A minibinder for a Woesearchaeota DUF6036 protein

The target, a DUF6036 domain-containing protein from Candidatus Woesearchaeota: MIDDFRQINTLFSELDSASDRKIRLYLLGGAVLLFHGLKPATKDIDIVVQSKREFNIFKNRLIECGFQPKIPDKGYTHLNLSQIFVRDDFRIDLFEKTVCKKAALSKNMIRRAKKVSGLKNLEVFLCSREDIFFFKTMTEREGDLDDCMSLAKEGLEWKDILDEVVHQAQSSGNDVWVTWVGEKMDILQQRGLVIPIMDKIHDIVKQYYAMIERKFDTAKDN

The starting 64-residue binder: MSEYQEIVAEGHKKVIEIIKEKGVHTQEEFDKLLELFETAIKNPFASEFVYEFLDLVLSILEKL

Modelled complex:
Amino acid sequence: MIDDFRQINTLFSELDSASDRKIRLYLLGGAVLLFHGLKPATKDIDIVVQSKREFNIFKNRLIECGFQPKIPDKGYTHLNLSQIFVRDDFRIDLFEKTVCKKAALSKNMIRRAKKVSGLKNLEVFLCSREDIFFFKTMTEREGDLDDCMSLAKEGLEWKDILDEVVHQAQSSGNDVWVTWVGEKMDILQQRGLVIPIMDKIHDIVKQYYAMIERKFDTAKDN
Amino acid sequence: MSEYQEIVAEGHKKVIEIIKEKGVHTQEEFDKLLELFETAIKNPFASEFVYEFLDLVLSILEKL
């Protein structure tokens, strides 16, 4: 468990001194909440890079610095999940663009991200609280809803969250995950969170079911 | 029942009716049926549709 963001900064300084190529690292998940003091500790450092090239460069730096790749759990091998690297108390989940099966690091997410470390070769960014909230509405982990409540305490830019749901739904062809987002937001409202975009989330979920109905309605008769 | 829950229940009901009428003929259609089944399992307010989806899935598998 990592309980101080300075441990992450120290790790990145070590990785930077082994690096000779400029790359951008986008932090997600518990590491971002740790930075904001919203969580006391995190198990994982979730990192997204934009390209295969940057993925391979950073992967090689991790290995050169003594990280060992971990074979994914059998239940997740078919899901296009992150590659996992471990060294001591550090566990890094490294993603190439796509996170949570379907959602991607979008241009708008990159624009919203905040640079928190400008090392010689590694540029380290935090994804916005809004984008972390979005990703956590797609997961099935216990504690992700508590994290959503914590992220929302000081207010969220709900238009930014809605824009991501709309954009990602269009990119994926209005896939089932919109119902996961809707379910989690419904639960969060039941916990007392005011979600001003919920009517528009309802419309997106209705559009999903309308698309499914049309897909079966045009099928051959049995 | 929340408005979200009503939307999901109505969506599941309509899709079940269409599938019972039209059947399932492609892998893509079967994959969509499994997505709806998974959603029904996860949402307790849709639990009444779980057995209808299970019956549909089993009837399709028996034909294979």

The site is mostly helical. The binder's first helix runs from target Asp186 and His202 past Tyr209 to Phe216, and its second returns by Lys215 and Ile212 toward Val176. Residues numbered above 100 are the target's, and the rest mentioned here are the binder's. Every structure and every effect on binding is a computational judgment from a predicted interface, and nothing is measured.

The first mutant is Gln5→His, at a glutamine that grazes Asp186 and Gln190. The computed verdict is that it is inconsequential. Histidine stays just as peripheral, and the starting design remains the parent, the running best from which each mutant is made.

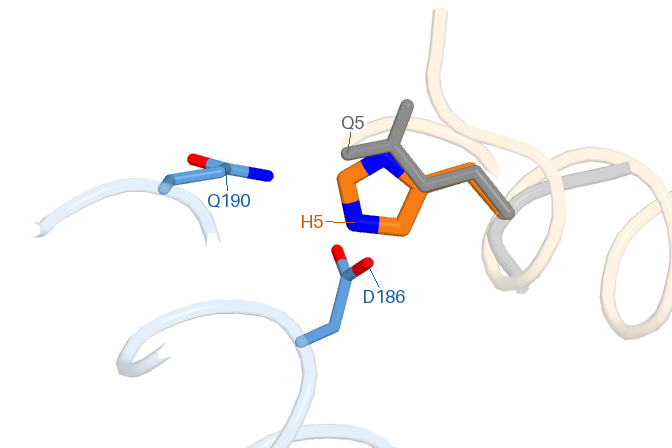
Gln5→His beside Asp186 and Gln190, with the old side chain gray, the new one orange and target residues blue. Throughout, dashed lines are the polar contacts of just the one model drawn; a bond that most other predictions lack is treated as absent in the text.

Ser2→Ala + Glu3→Arg + Ile19→Val + Glu35→Asp replaces hydrogen-bond partners of Asp186 (Ser2) and Tyr208 (Glu35), and residues resting on His202 (Glu3) and Phe216 (Ile19). Predicted affinity comes out far behind the parent's. No reliable pose emerges, so contacts cannot say why.

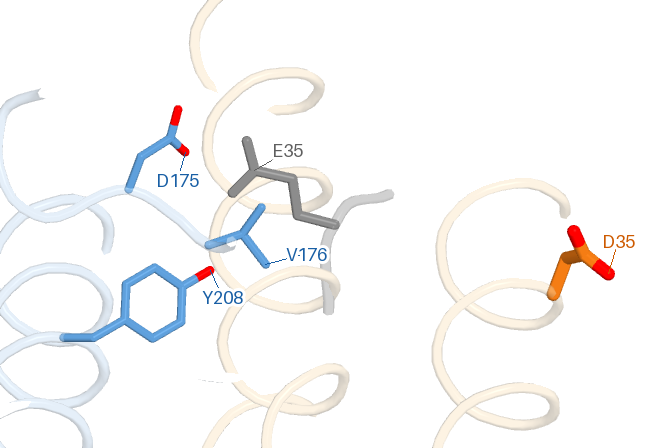
Glu35→Asp laid onto the parent's pose, near Asp175, Val176 and Tyr208.

Glu29→Gln neutralizes a residue lying against Phe216. It is predicted to favor binding, and this mutant becomes the parent. Glutamine keeps that contact and adds a hydrogen bond to the Lys215 backbone, probably because an amide can donate where a carboxylate cannot.

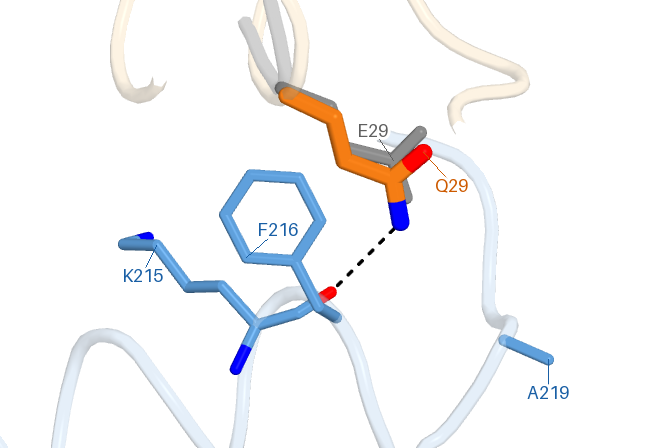
Glu29→Gln with Lys215, Phe216 and Ala219.

In Ser2→Thr + Lys32→Ile, the serine hydrogen-bonds to Asp186, while the lysine pairs with Asp175 and lies across Ile212, Lys215 and Phe216. The modelled effect on binding is positive, and both are carried forward. Thr2 keeps the hydrogen bond and adds packing against Asp186 and Gln190. Ile32 gives up the salt bridge but covers the same largely greasy patch, and Thr39 gains a hydrogen bond to Trp180. Better packing at either substituted position could explain the gain.

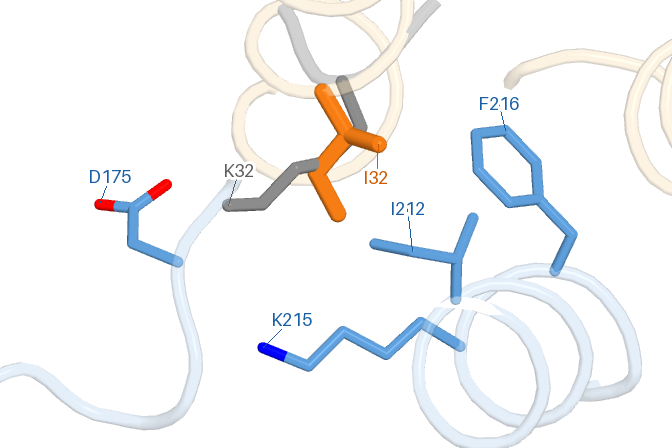
Lys32→Ile with Asp175, Ile212, Lys215 and Phe216.

Val15→Ile enlarges a side chain touching Ile212. Predicted binding appears unaffected, so the parent stays. Isoleucine also reaches Tyr209, a gain perhaps offset by small losses along the binder's second helix.

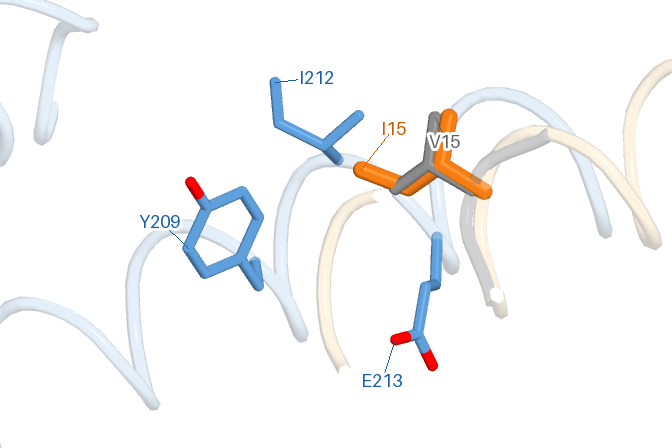
Val15→Ile with Tyr209, Ile212 and Glu213.

Val15→Lys puts a charge at that same Ile212 contact. The computed verdict is strongly detrimental, although lysine pairs with Glu213 and hydrogen-bonds to the Tyr209 backbone. Lys14 loses its hold on Glu213, and partly burying a charge may cost more than the new bonds return.

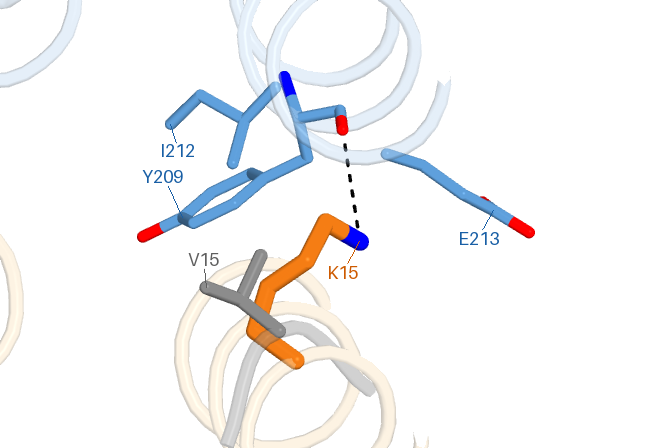
Val15→Lys with Tyr209, Ile212 and Glu213.

Thr2→Ile + Glu35→Arg changes the threonine bonded to Asp186 and a glutamate on Val176, close to Asp175. Modelled affinity falls far behind the parent's. Arg35 turns the repulsion from Asp175 into a salt bridge, but Ile2 has no stable contact. I suspect the lost hydroxyl, though neither substitution is tested alone.

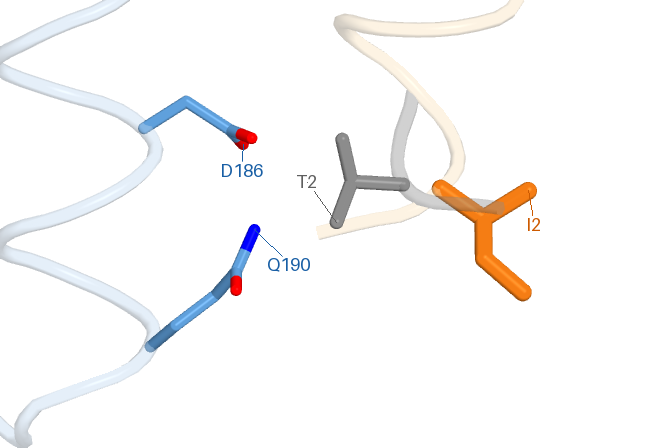
Thr2→Ile with Asp186 and Gln190.

Next is Tyr4→Asn + Gln5→Ser + Glu28→Phe + Thr39→Val. Tyr4 hydrogen-bonds to the Thr179 and Glu183 backbones from a pocket lined by Gly182, Asp186, Met198, His202 and Val205. Gln5 is peripheral, Glu28 pairs with Lys215, and Thr39 bonds to Trp180. The set is predicted to disfavor binding strongly. All those polar bonds go, and Asn4 falls short of Met198, His202 and Val205, probably leaving the pocket underfilled.

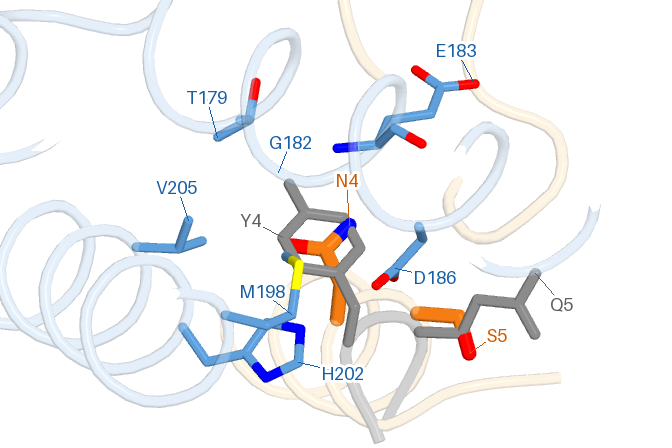
Tyr4→Asn + Gln5→Ser with Thr179, Glu183, Asp186, Met198, His202 and Val205.

Ile7→Tyr + Lys14→Arg + Ile19→Tyr + Lys22→Asp alters first-helix contacts with His202 and Lys206 (Ile7), Glu213 (Lys14), Phe216 (Ile19) and Asp217 (Lys22). The computed effect is strongly negative, despite salt bridges from Arg14 to Glu213 and Asp22 to Lys220. Tyr7 leaves His202 for Val205 and Tyr209, while Tyr19 stays on Phe216. The rings may be too bulky for the helix to seat well.

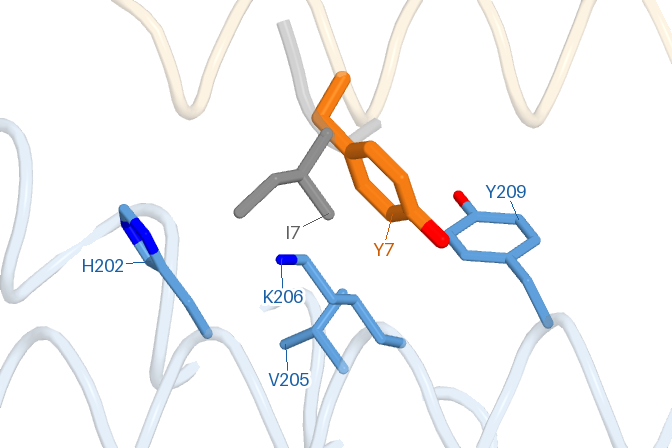
Ile7→Tyr with His202, Val205, Lys206 and Tyr209.

Tyr4→Gly + Val8→Phe + Val24→Leu + Gln29→Glu changes the pocket tyrosine, a valine on Tyr209, another skimming Phe216, and the amide bonded to Lys215. Predicted binding appears greatly diminished. Phe8 reaches part of the vacated pocket and Leu24 meets Phe216, but positions 2, 4 and 29 lose their hydrogen bonds. The added packing apparently cannot compensate.

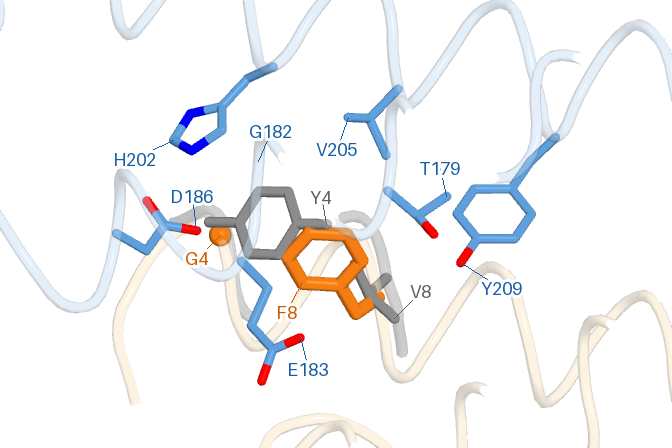
Tyr4→Gly + Val8→Phe with Thr179, Glu183, Asp186, His202, Val205 and Tyr209.

In Glu3→Gly + Ile7→Lys + Leu36→Phe + Asn43→Asp, the first two old residues touch His202, Leu36 touches Tyr208, and Asn43 touches Glu183. The prediction is heavily detrimental. The binder docks differently, with Lys7 against Glu183, Asp186 and Ile187, and Asp43 near the like-charged Glu140. Losing the packing around His202 may unseat the original pose.

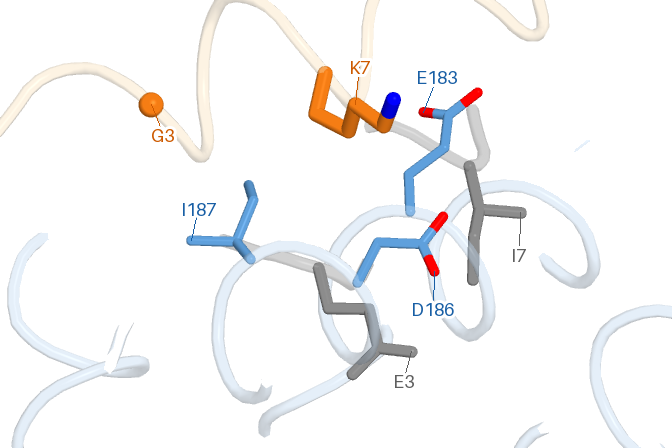
Ile7→Lys + Glu3→Gly with Glu183, Asp186 and Ile187, the parent laid onto the mutant's pose.

Tyr4→Phe + Glu35→Asn removes the pocket tyrosine's hydroxyl and the charge beside Asp175. Computed affinity comes out behind the parent's. Phe4 keeps most of the packing and Asn35 stays on Val176, so the two lost hydrogen bonds to the pocket backbone are the likelier cause.

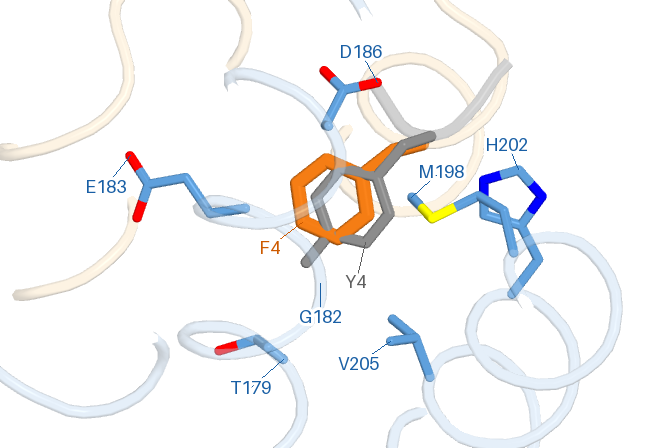
Tyr4→Phe with Thr179, Glu183 and neighboring pocket residues.

Gly11→Ala + Ile18→Val enlarges a glycine just reaching Tyr209 and trims a residue spanning Glu213, Phe216 and Asp217. The predicted influence on binding is neutral, and neither is kept. Ala11 settles against Tyr209 while Val18 retains only Phe216, so gain and loss may cancel.

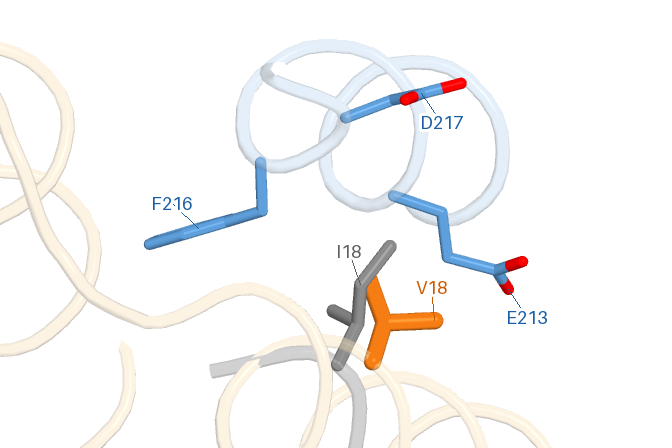
Ile18→Val with Glu213, Phe216 and Asp217.

Gln29→Arg replaces the amide that bonds to Lys215 and rests on Phe216. The modelled effect is strongly negative. Arginine bonds to the Phe216 and Ala219 backbones and pairs with Asp221, but Lys215 loses both that hydrogen bond and its salt bridge with Glu28. Contacts nearer the target's terminus may be a poor exchange.

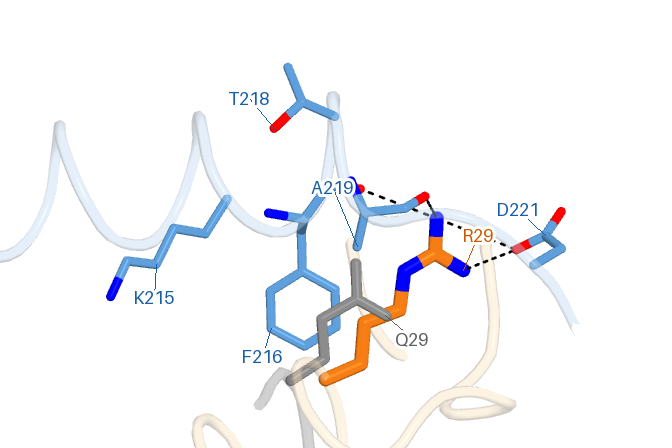
Gln29→Arg with Lys215, Phe216, Ala219 and Asp221.

Tyr4→Phe + Val24→Asn + Leu36→Tyr + Thr39→Ser changes residues meeting the pocket, Phe216 (lightly), Tyr208 and Trp180, respectively. Binding appears much weaker in the prediction. The pose shifts, Phe4 packs without hydrogen bonds, and the other three make no lasting contact. The damage is plausibly shared.

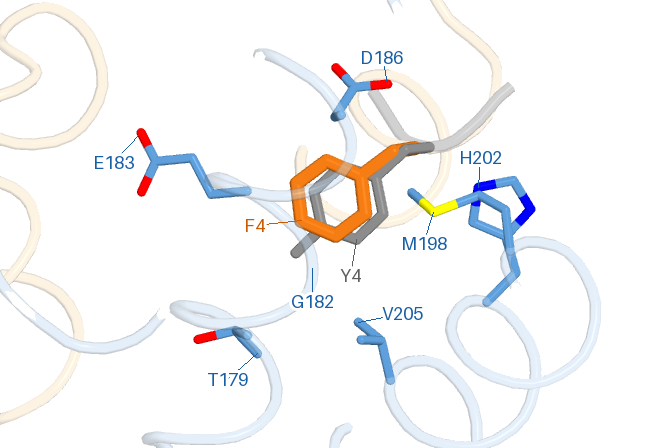
Tyr4→Phe with Thr179, Glu183, Met198, His202 and Val205.

Ile18→Leu + Thr39→Ile alters the residue spanning Glu213, Phe216 and Asp217, and the one bonded to Trp180. Predicted affinity comes out even, and the parent stays. Leu18 holds only Glu213, perhaps balanced by Ile39 settling on Val176 and Thr179 and by Lys42 pairing with Glu140.

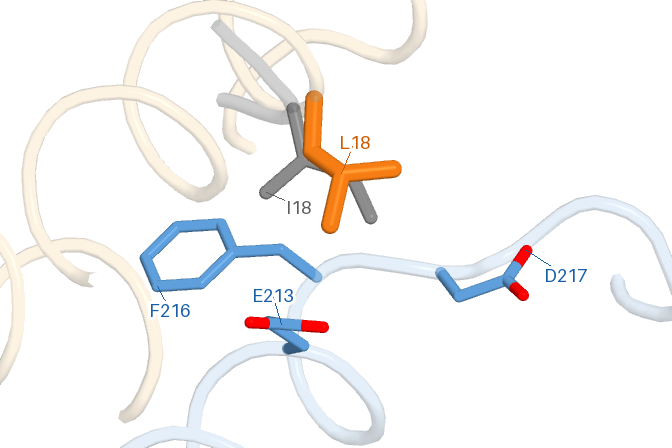
Ile18→Leu with Glu213, Phe216 and Asp217.

Gly11→Leu puts a large side chain where glycine brushes Tyr209. It is predicted to disfavor binding strongly, and no trustworthy pose results. Since alanine was tolerated in an earlier pair, the gap probably fits a methyl and little more.

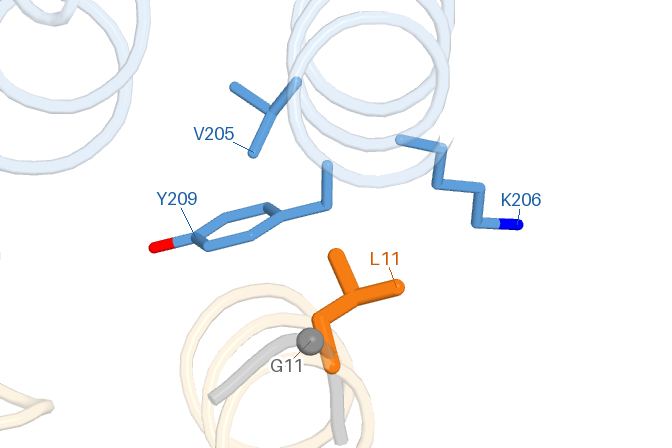
Gly11→Leu with Val205, Lys206 and Tyr209.

In Glu3→Lys + Lys14→Arg + Val15→Ile + Thr39→Ile, Glu3 lies on His202 near the like-charged Asp199, and the others contact Glu213, Ile212 and Trp180, respectively. The computed effect is positive, and all four are kept. Lys3 escapes the repulsion from Asp199, though it nears Lys206. Arg14 forms a salt bridge with Glu213, Ile15 spans Ile212 and Glu213, and Ile39 rests on Thr179. Glu35 and Lys42 also gain salt bridges to Lys101 and Glu140. Ile15 alone and Ile39 in a pair were neutral, so better charge matching may contribute, but no single substitution can be credited.

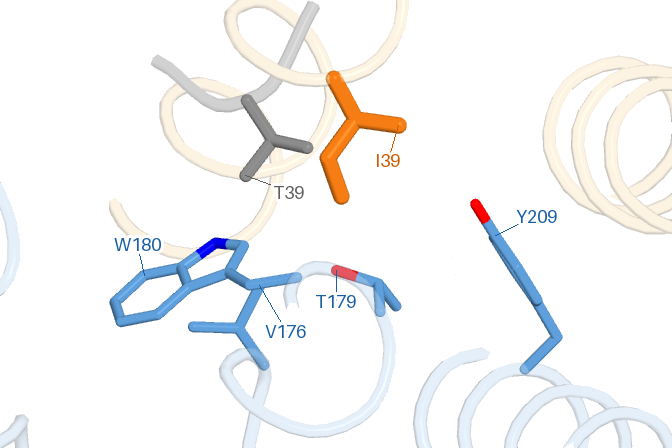
Thr39→Ile with Val176, Thr179, Trp180 and Tyr209.

This mutant is the best overall, predicted to bind far better than the start. It carries Ser2→Thr + Glu3→Lys + Lys14→Arg + Val15→Ile + Glu29→Gln + Lys32→Ile + Thr39→Ile.

Its sequence: MTKYQEIVAEGHKRIIEIIKEKGVHTQEQFDILLELFEIAIKNPFASEFVYEFLDLVLSILEKL

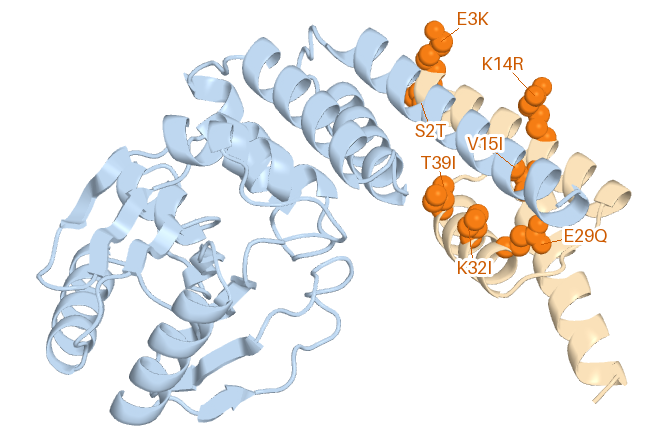
The final complex, target pale blue and binder pale orange, with side chains that differ from the start as orange spheres.

The predictions favor a binder held at both ends of the site. At one end they favor tyrosine at position 4, its ring in the pocket and its hydroxyl on the Thr179 backbone, flanked by a small hydroxyl residue at 2 for Asp186 and isoleucine at 7 for His202. At the other they favor aliphatic side chains at 15, 18, 19 and 32 around Ile212 and Phe216, with glutamine at 29, the only gain traced to a single substitution. Salt bridges from 14, 22, 28, 35 and 42 line the edges.

They argue against leucine at 11, lysine at 15 and arginine at 29 and, less directly, against replacing Tyr4 or removing the hydroxyl at 2. A new salt bridge is no guarantee, since several mutants gain one and are still predicted to bind far worse.